# Side-chain preferences at the interface of a minibinder and a VOC domain

The target was a VOC domain-containing protein, a member of the vicinal oxygen chelate family. The sequence used here may represent a single domain of it.

Target sequence: MKKDYSITFFYYDDIHAVVPFYEKVLGFELVLDQKMARIYRIAENCYFGIVDGNRGHLKHQEKSAVLLTIVSQDVEVWYKRLKEAGVAGQSEMLRGNFCEHFFFEDPAGYAIEIQRFHNPDVAKLFP

Its binding site combined helical surface with neighbouring loops and short stretches of strand. The binder, a 64-residue miniprotein, met this site with its third, fourth and fifth strands and the loops between them.

Starting binder: MKKRKFRVGPNRYVEVEKDGKYKVLAVKFIGDDGEIRYVLVIRDEKNKMVGYALSKIRPTEVKN

Predicted complex (target, then binder):
Amino acid sequence: MKKDYSITFFYYDDIHAVVPFYEKVLGFELVLDQKMARIYRIAENCYFGIVDGNRGHLKHQEKSAVLLTIVSQDVEVWYKRLKEAGVAGQSEMLRGNFCEHFFFEDPAGYAIEIQRFHNPDVAKLFP
Amino acid sequence: MKKRKFRVGPNRYVEVEKDGKYKVLAVKFIGDDGEIRYVLVIRDEKNKMVGYALSKIRPTEVKN
Repeated sequence: MKKDYSITFFYYDDIHAVVPFYEKVLGFELVLDQKMARIYRIAENCYFGIVDGNRGHLKHQEKSAVLLTIVSQDVEVWYKRLKEAGVAGQSEMLRGNFCEHFFFEDPAGYAIEIQRFHNPDVAKLFP
Repeated sequence: MKKRKFRVGPNRYVEVEKDGKYKVLAVKFIGDDGEIRYVLVIRDEKNKMVGYALSKIRPTEVKN
């Protein structure tokens, strides 16, 4: 069966505390405001949303095993901009086996990574 | 003092319980008017947001 696209949601006690982070600091394009949820297009066919956990299926968690990864050729530009903005928990820029990357947190403590694949043969696997 | 206060404007504060352990975040961004703005978020030890505000000034804690 065909899958047209997917949407991933993070859950919060109050999404208003994180709206400026996603919309202004990260610059995500808002495509749908559902009051209890806001859905962004962050790349072609790549959607991400934030949800008020008081009205949603899930609740904010103290610890979660989720990671939002943004893949960008501008990883160094992102690193400098986010460091200047003072985002929480920003790691050093590191060169891993497959990518150059760094981590940070949204205001609620959810983990986010921005990375670039080193190898063009690997990068082209993600059209 | 029974509460900790973080100034977010001339007469605007965010308050939290004095005895709590908190992570205090002030993330800078450019507002729609082109001016520097801050979002203050205060999280407890369980990452629950116990305080937040939009601010035109850099939030600072009020001390005795």

On the target, A17, P20, F21, V25, A85, V87, A88, P107 and A108 offered nonpolar surface, accompanied by the charged residues D13, D14, K24, E62, E84 and E105. Below, target residues are always identified as such, and all other residues and all edits belong to the binder. Each variant was built on the best design so far and compared with it. All structures and binding effects were computed, and experiments would be needed to confirm them.

## The third and fourth strands and the loop facing target E62

For the K28E/R43F variant, the interface was predicted to bind far worse than in the starting design. K28, on the third strand, had rested against target E84 and A85 and shared a backbone hydrogen bond with the latter. R43, on the fourth strand, had formed a salt bridge with target E105, hydrogen-bonded to the backbone of target D106 and P107, and touched target A108. The variant could not be placed reliably on the target. Either the charge reversal or the loss of arginine's polar group could have been responsible, and neither edit was kept.

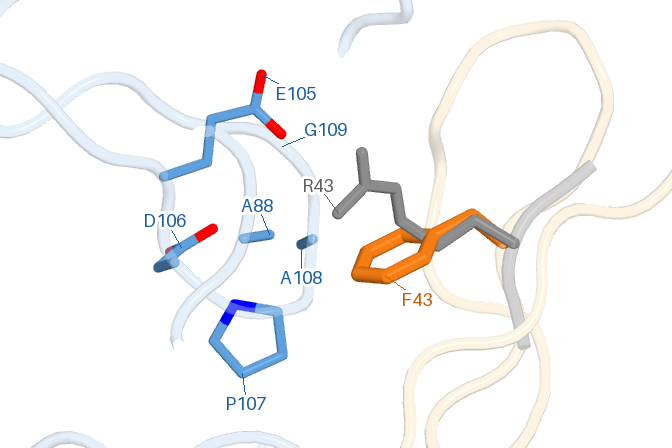
R43F overlaid on the earlier design's pose near target E105, D106, P107 and A108, with the old side chain in gray, the new one in orange and target residues in blue. Only one of the repeated predictions is pictured each time, with dashes for its possible hydrogen bonds; the discussion ignores those that don't recur across predictions.

When R43W was applied alone to the starting binder, predicted binding fell sharply, again with no dependable bound arrangement. Replacing this arginine was therefore enough to disrupt the modelled complex. Tryptophan is large but uncharged, and it probably could not reproduce the way a guanidinium group engages an acidic side chain and backbone carbonyls together.

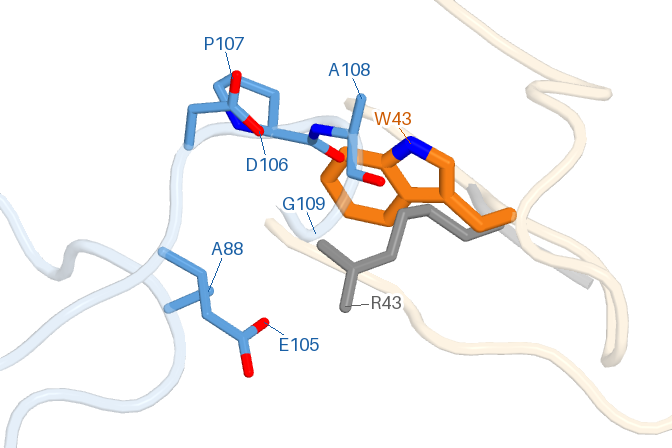
R43W superimposed on the earlier pose, beside target E105, D106, P107 and A108.

Once N47K was made, the modelled interaction was strengthened, and this variant became the best design so far. In its loop, N47 had hydrogen-bonded through its backbone to target H60 and had also bonded to the backbone of target E62. The lysine simply lay against target E62, while R43 gave up its contacts with target D106 and A108. A positive charge near the glutamate may have helped, although no salt bridge appeared and the contacts alone did not explain the gain.

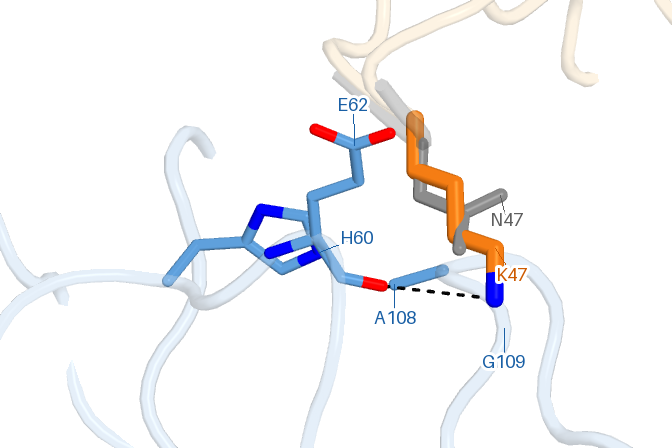
N47K with target H60, E62, A108 and G109.

## The strand residues facing the target helices

Against the N47K design, the F29E variant lost heavily on predicted affinity. F29 had lain across target P20, K24 and V25, and with glutamate in its place no credible pose emerged. Although glutamate might have paired with target K24, the result suggested that this largely nonpolar patch suited an aromatic ring much better than a carboxylate, which is costly to remove from water.

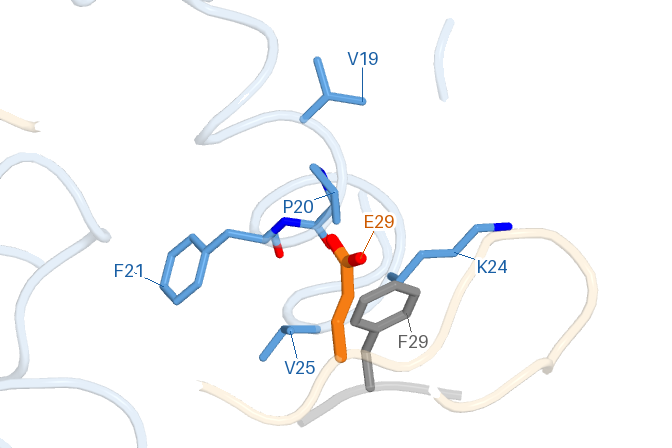
F29E placed on the earlier pose, among target P20, F21, K24 and V25.

For the F29L/V39H variant, computed binding was far worse, and the binder's position became uncertain. Leucine kept position 29 hydrophobic but removed the ring that had covered target P20, K24 and V25. Histidine put a larger, more polar group on the fourth strand, where V39 had only grazed target A17. The loss could not be assigned to either edit alone.

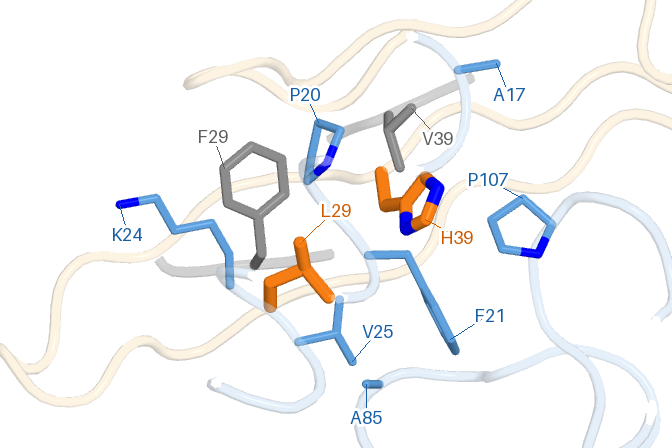
F29L/V39H with target A17, P20, F21, K24 and V25.

With K28V applied to the binder, predicted binding dropped steeply. K28 had packed against target A85 and joined it in a backbone hydrogen bond, whereas the valine variant gave no trustworthy pose. Valine can make the same backbone bond and generally suits a strand, so these contacts did not readily explain so large a loss. The length or charge of lysine may have mattered. The N47K design remained the best so far.

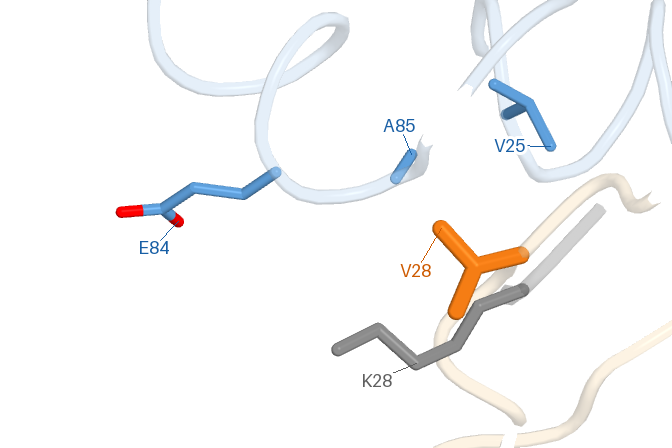
K28V beside target V25, E84 and A85.

## The loop residues and the nonpolar surface around target P107

Once K46Y was made, the modelled interaction was weakened. Lysine and tyrosine both lay against target E62, so the contacts offered no clear cause. A bulky, rigid ring may have been a poor fit for this loop position beside an acidic residue.

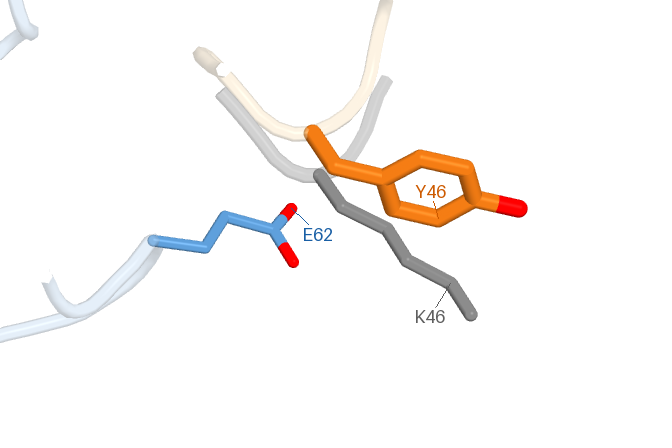
K46Y next to target E62.

Against the best design so far, the V27Y/M49I variant won on predicted affinity by a wide margin. V27, on the third strand, had contacted target V25, A85 and V87. Tyrosine kept target V25 and V87, left target A85, and reached target F21 and P107. In the loop, M49 had touched only target A17, whereas isoleucine also met target P107 and A108. Fuller coverage of the nonpolar surface was a plausible explanation, though the share of each edit was unknown. Both were carried forward with N47K.

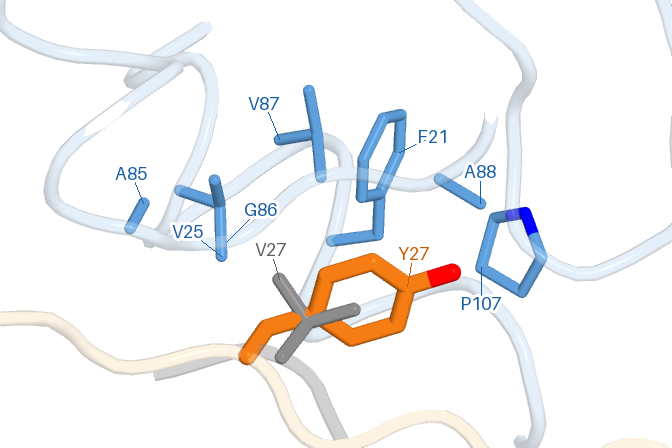
V27Y among target F21, V25, A85, V87 and P107.

For the K28D variant, the interface was predicted to bind worse than in this updated design. Aspartate preserved the backbone bond to target A85 and added a salt bridge and a hydrogen bond with target R81, but it no longer packed on target A85. That lost packing, or a negative charge near target E84, may have outweighed the additions. A new salt bridge was thus no guarantee of a better design.

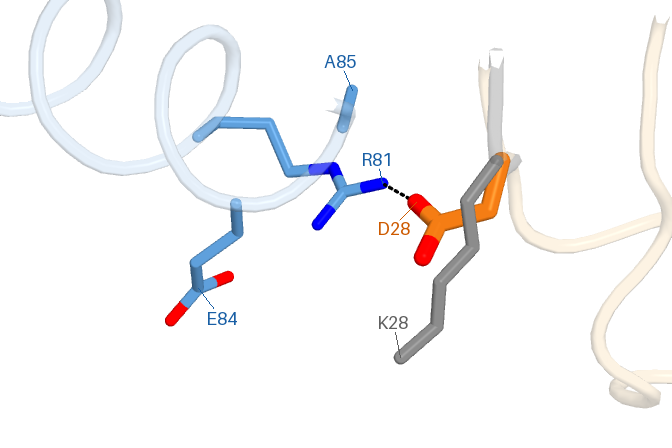
K28D with target R81, E84 and A85.

When R43T/K47V was applied, computed binding went down sharply, and no convincing complex was obtained. R43 had held target E105 and the backbone of target P107, while K47 had rested on target E62. Both edits exchanged a long, positive side chain for a short, neutral one near a glutamate. The result was consistent with the sensitivity seen in R43W, but a contribution from K47V could not be excluded.

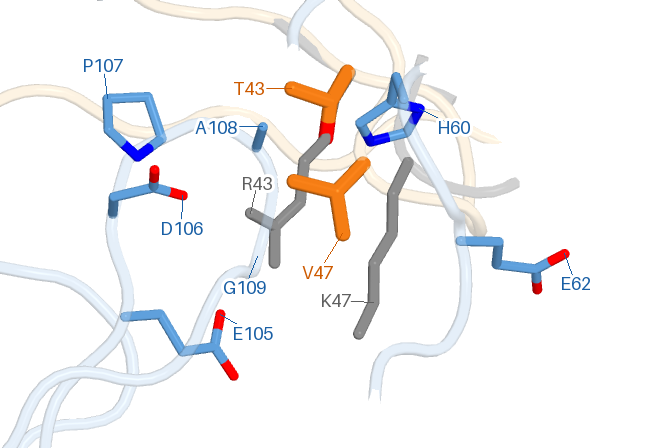
R43T/K47V overlaid on the earlier pose, near target H60, E62, E105 and P107.

Once V39F was made, the predicted interaction was strengthened. In the preceding design, valine had packed only against target P20, whereas phenylalanine spanned target A17 and P20. These residues lie about a helical turn apart, and the larger ring presumably covered nonpolar surface that valine could hardly reach. V39F joined V27Y, N47K and M49I in the best design so far.

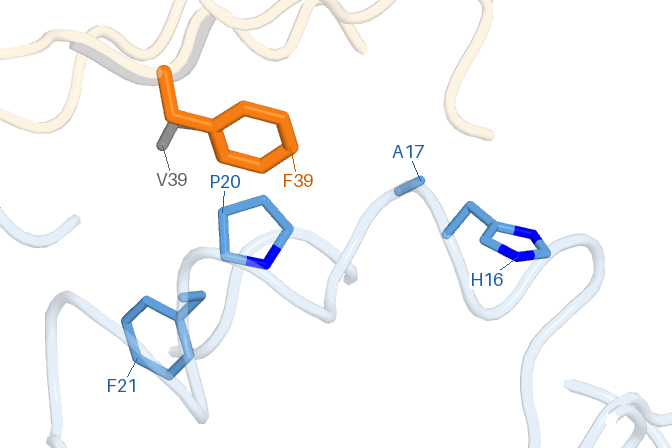
V39F beside target H16, A17, P20 and F21.

## The acidic target loops and neighbouring surfaces

Against that design, the K46R variant roughly tied on predicted affinity. Arginine stayed against target E62 and formed a salt bridge with it, and R43 regained its hydrogen bond to the backbone of target D106. However, K47 lost its contact with target E62. These changes may have offset one another, or the salt bridge may have been worth little in competition with water. K46 was retained.

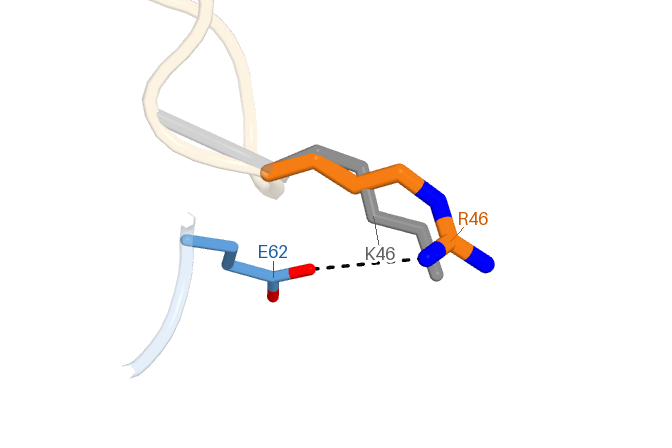
K46R alongside target E62.

For the L25Y/Y52I variant, modelled binding was worse. L25 had contacted target A88 and P107, and tyrosine kept only the former. On the fifth strand, Y52 had hydrogen-bonded to target D14 and lain against target D14, H16 and A17, but isoleucine reached only target A17. A new hydrogen bond from K47 to the backbone of target E62 apparently did not compensate. Both edited positions lost contacts, so neither could be singled out.

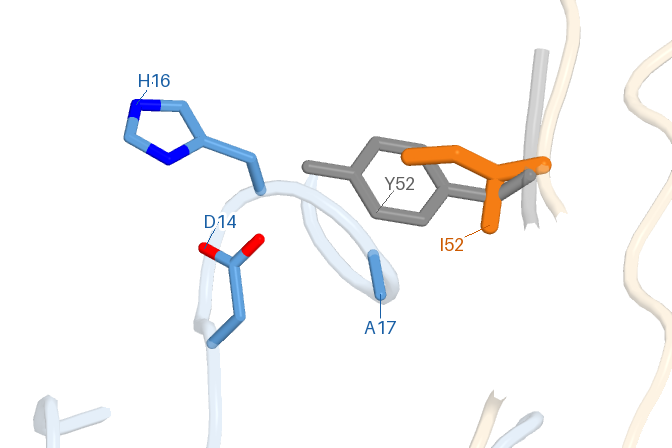
Y52I with target D14, H16 and A17.

With K28R/I49E applied, predicted binding fell greatly. Arginine reproduced the packing and backbone bond that K28 had made with target A85. Glutamate at position 49 still touched target A17, but it lost isoleucine's contacts with target P107 and A108 and brought a negative charge close to target D13 and D14. Repulsion there was a plausible cause, although this pair of edits could not establish it.

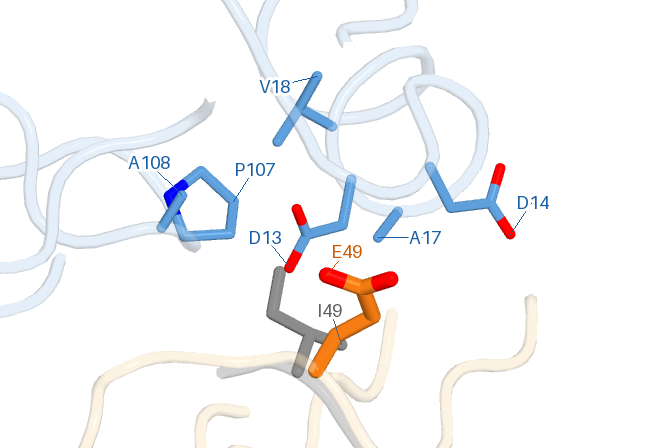
I49E among target D13, D14, A17, P107 and A108.

Once F39N was made, the computed interaction was undermined. Asparagine remained against target P20 but lost the ring's contact with target A17. Elsewhere, F29 gained contact with target P20, while L25 parted from target P107, Y27 from target V25 and K47 from target E62. Together with V39F, this suggested that position 39 benefited from a large nonpolar side chain, which may also have helped to seat the surrounding interface.

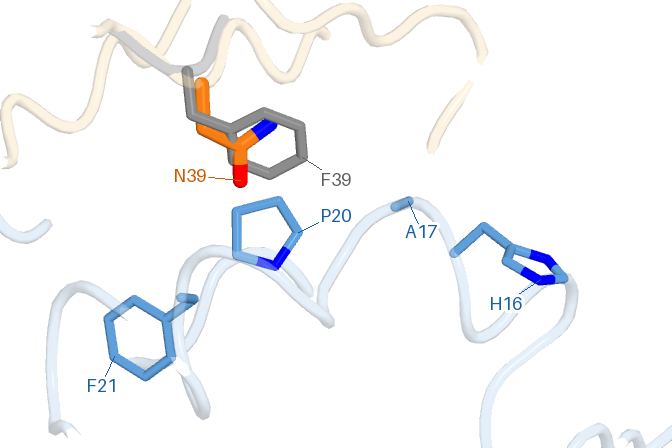
F39N near target H16, A17, P20 and F21.

Against the best design so far, the K28R variant was about level on predicted affinity and was not adopted. Like lysine, arginine packed on target A85 and kept the backbone bond to it. Position 28 thus appeared to prefer a long, positive side chain to valine or aspartate. The neutral result also pointed to I49E as the damaging edit in K28R/I49E.

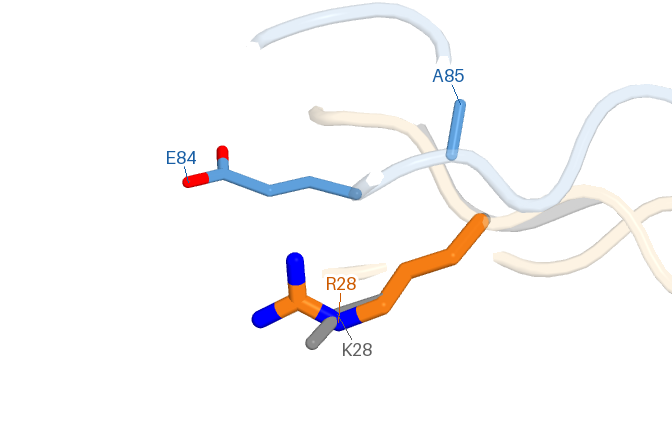
K28R next to target E84 and A85.

For the K46N variant, the interface was predicted to bind much as before, and lysine stayed. Asparagine only brushed target E62, against which lysine had packed. Since neither loosening this contact nor adding a salt bridge with arginine made a clear difference, position 46 probably contributed little, even though it had been sensitive to tyrosine.

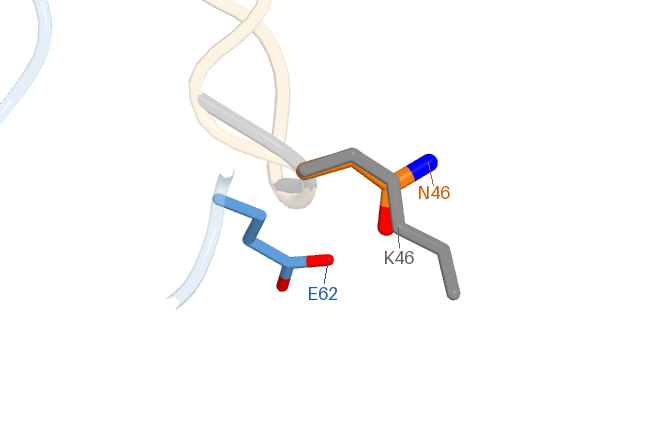
K46N with target E62.

When I49S was applied, computed binding stayed essentially flat, and isoleucine was kept. Serine gave up the packing on target A17, P107 and A108 and made only glancing contact with target D13, D14 and A17. K48 came to rest on target D13, while L25 lost target A88 and K47 lost target E62. Isoleucine's packing therefore seemed dispensable, which favored charge repulsion as the explanation for I49E. It also hinted that V27Y had supplied much of the gain from V27Y/M49I, although V27Y was never tested alone.

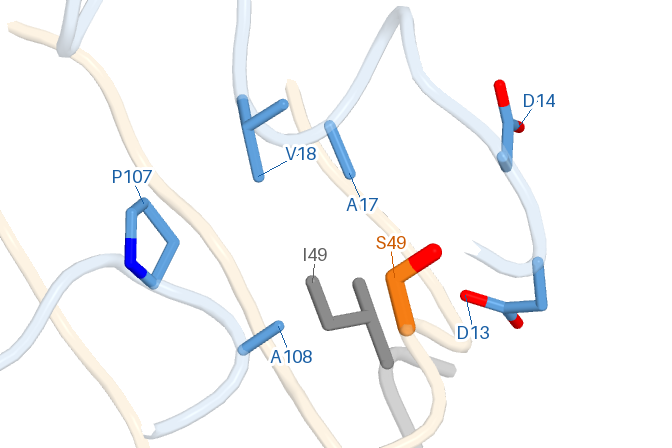
I49S beside target D13, D14, A17, P107 and A108.

Once R43M/K47F was made, the predicted interaction was severely undermined, leaving no reliable pose. Methionine approaches arginine in length but could supply neither its salt bridge to target E105 nor its hydrogen bond to the backbone of target P107. Phenylalanine replaced the lysine that had lain on target E62. The effects were not separable, but the outcome matched that of every other variant lacking R43.

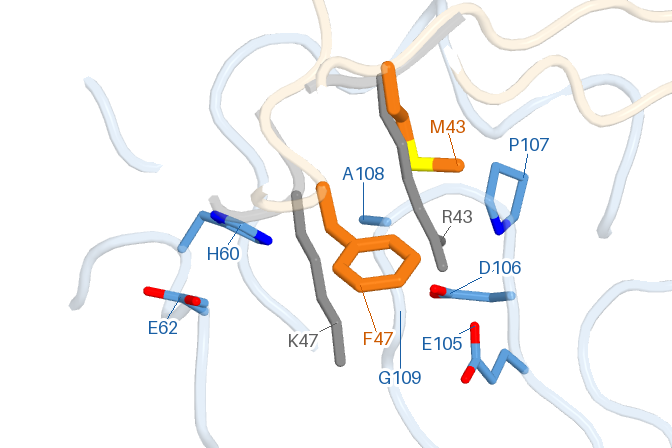
R43M/K47F superimposed on the earlier pose, with target H60, E62, E105 and P107.

## The interface as a whole

The best design overall carried V27Y/V39F/N47K/M49I. It was predicted to bind far better than the starting design, and its interface was modelled with confidence.

Final binder: MKKRKFRVGPNRYVEVEKDGKYKVLAYKFIGDDGEIRYFLVIRDEKKKIVGYALSKIRPTEVKN

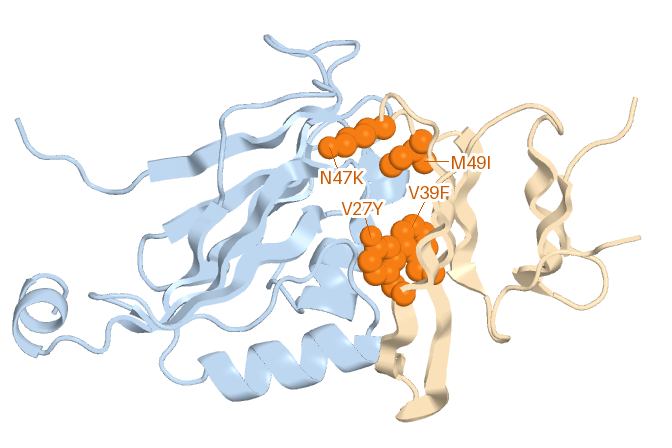
The final complex, with the target in pale blue, the binder in pale orange and the side chains that differ from the start as orange spheres.

The predictions favored aromatic side chains across the target's nonpolar surface: Y27 against target F21, V25, V87 and P107, F29 against target K24 and V25, and F39 against target A17 and P20. L25, V41 and L54 supplied further packing, and Y52 added a hydrogen bond to target D14, although these residues were not tested individually. Among the polar positions, the predictions favored arginine at 43, paired with target E105 and the adjacent backbone, and lysine or arginine at 28, where the binder's backbone bonded to target A85.

The loop was more permissive. Lysine was preferred to asparagine at 47, position 46 accepted lysine, arginine or asparagine, and position 49 accepted isoleucine or serine. The predictions argued against replacing R43, and against valine at 28, tyrosine at 46 or a small polar residue at 39. They also disfavored acidic side chains at 28, 29 and 49, where a negative charge would face nonpolar surface or the target's own carboxylates.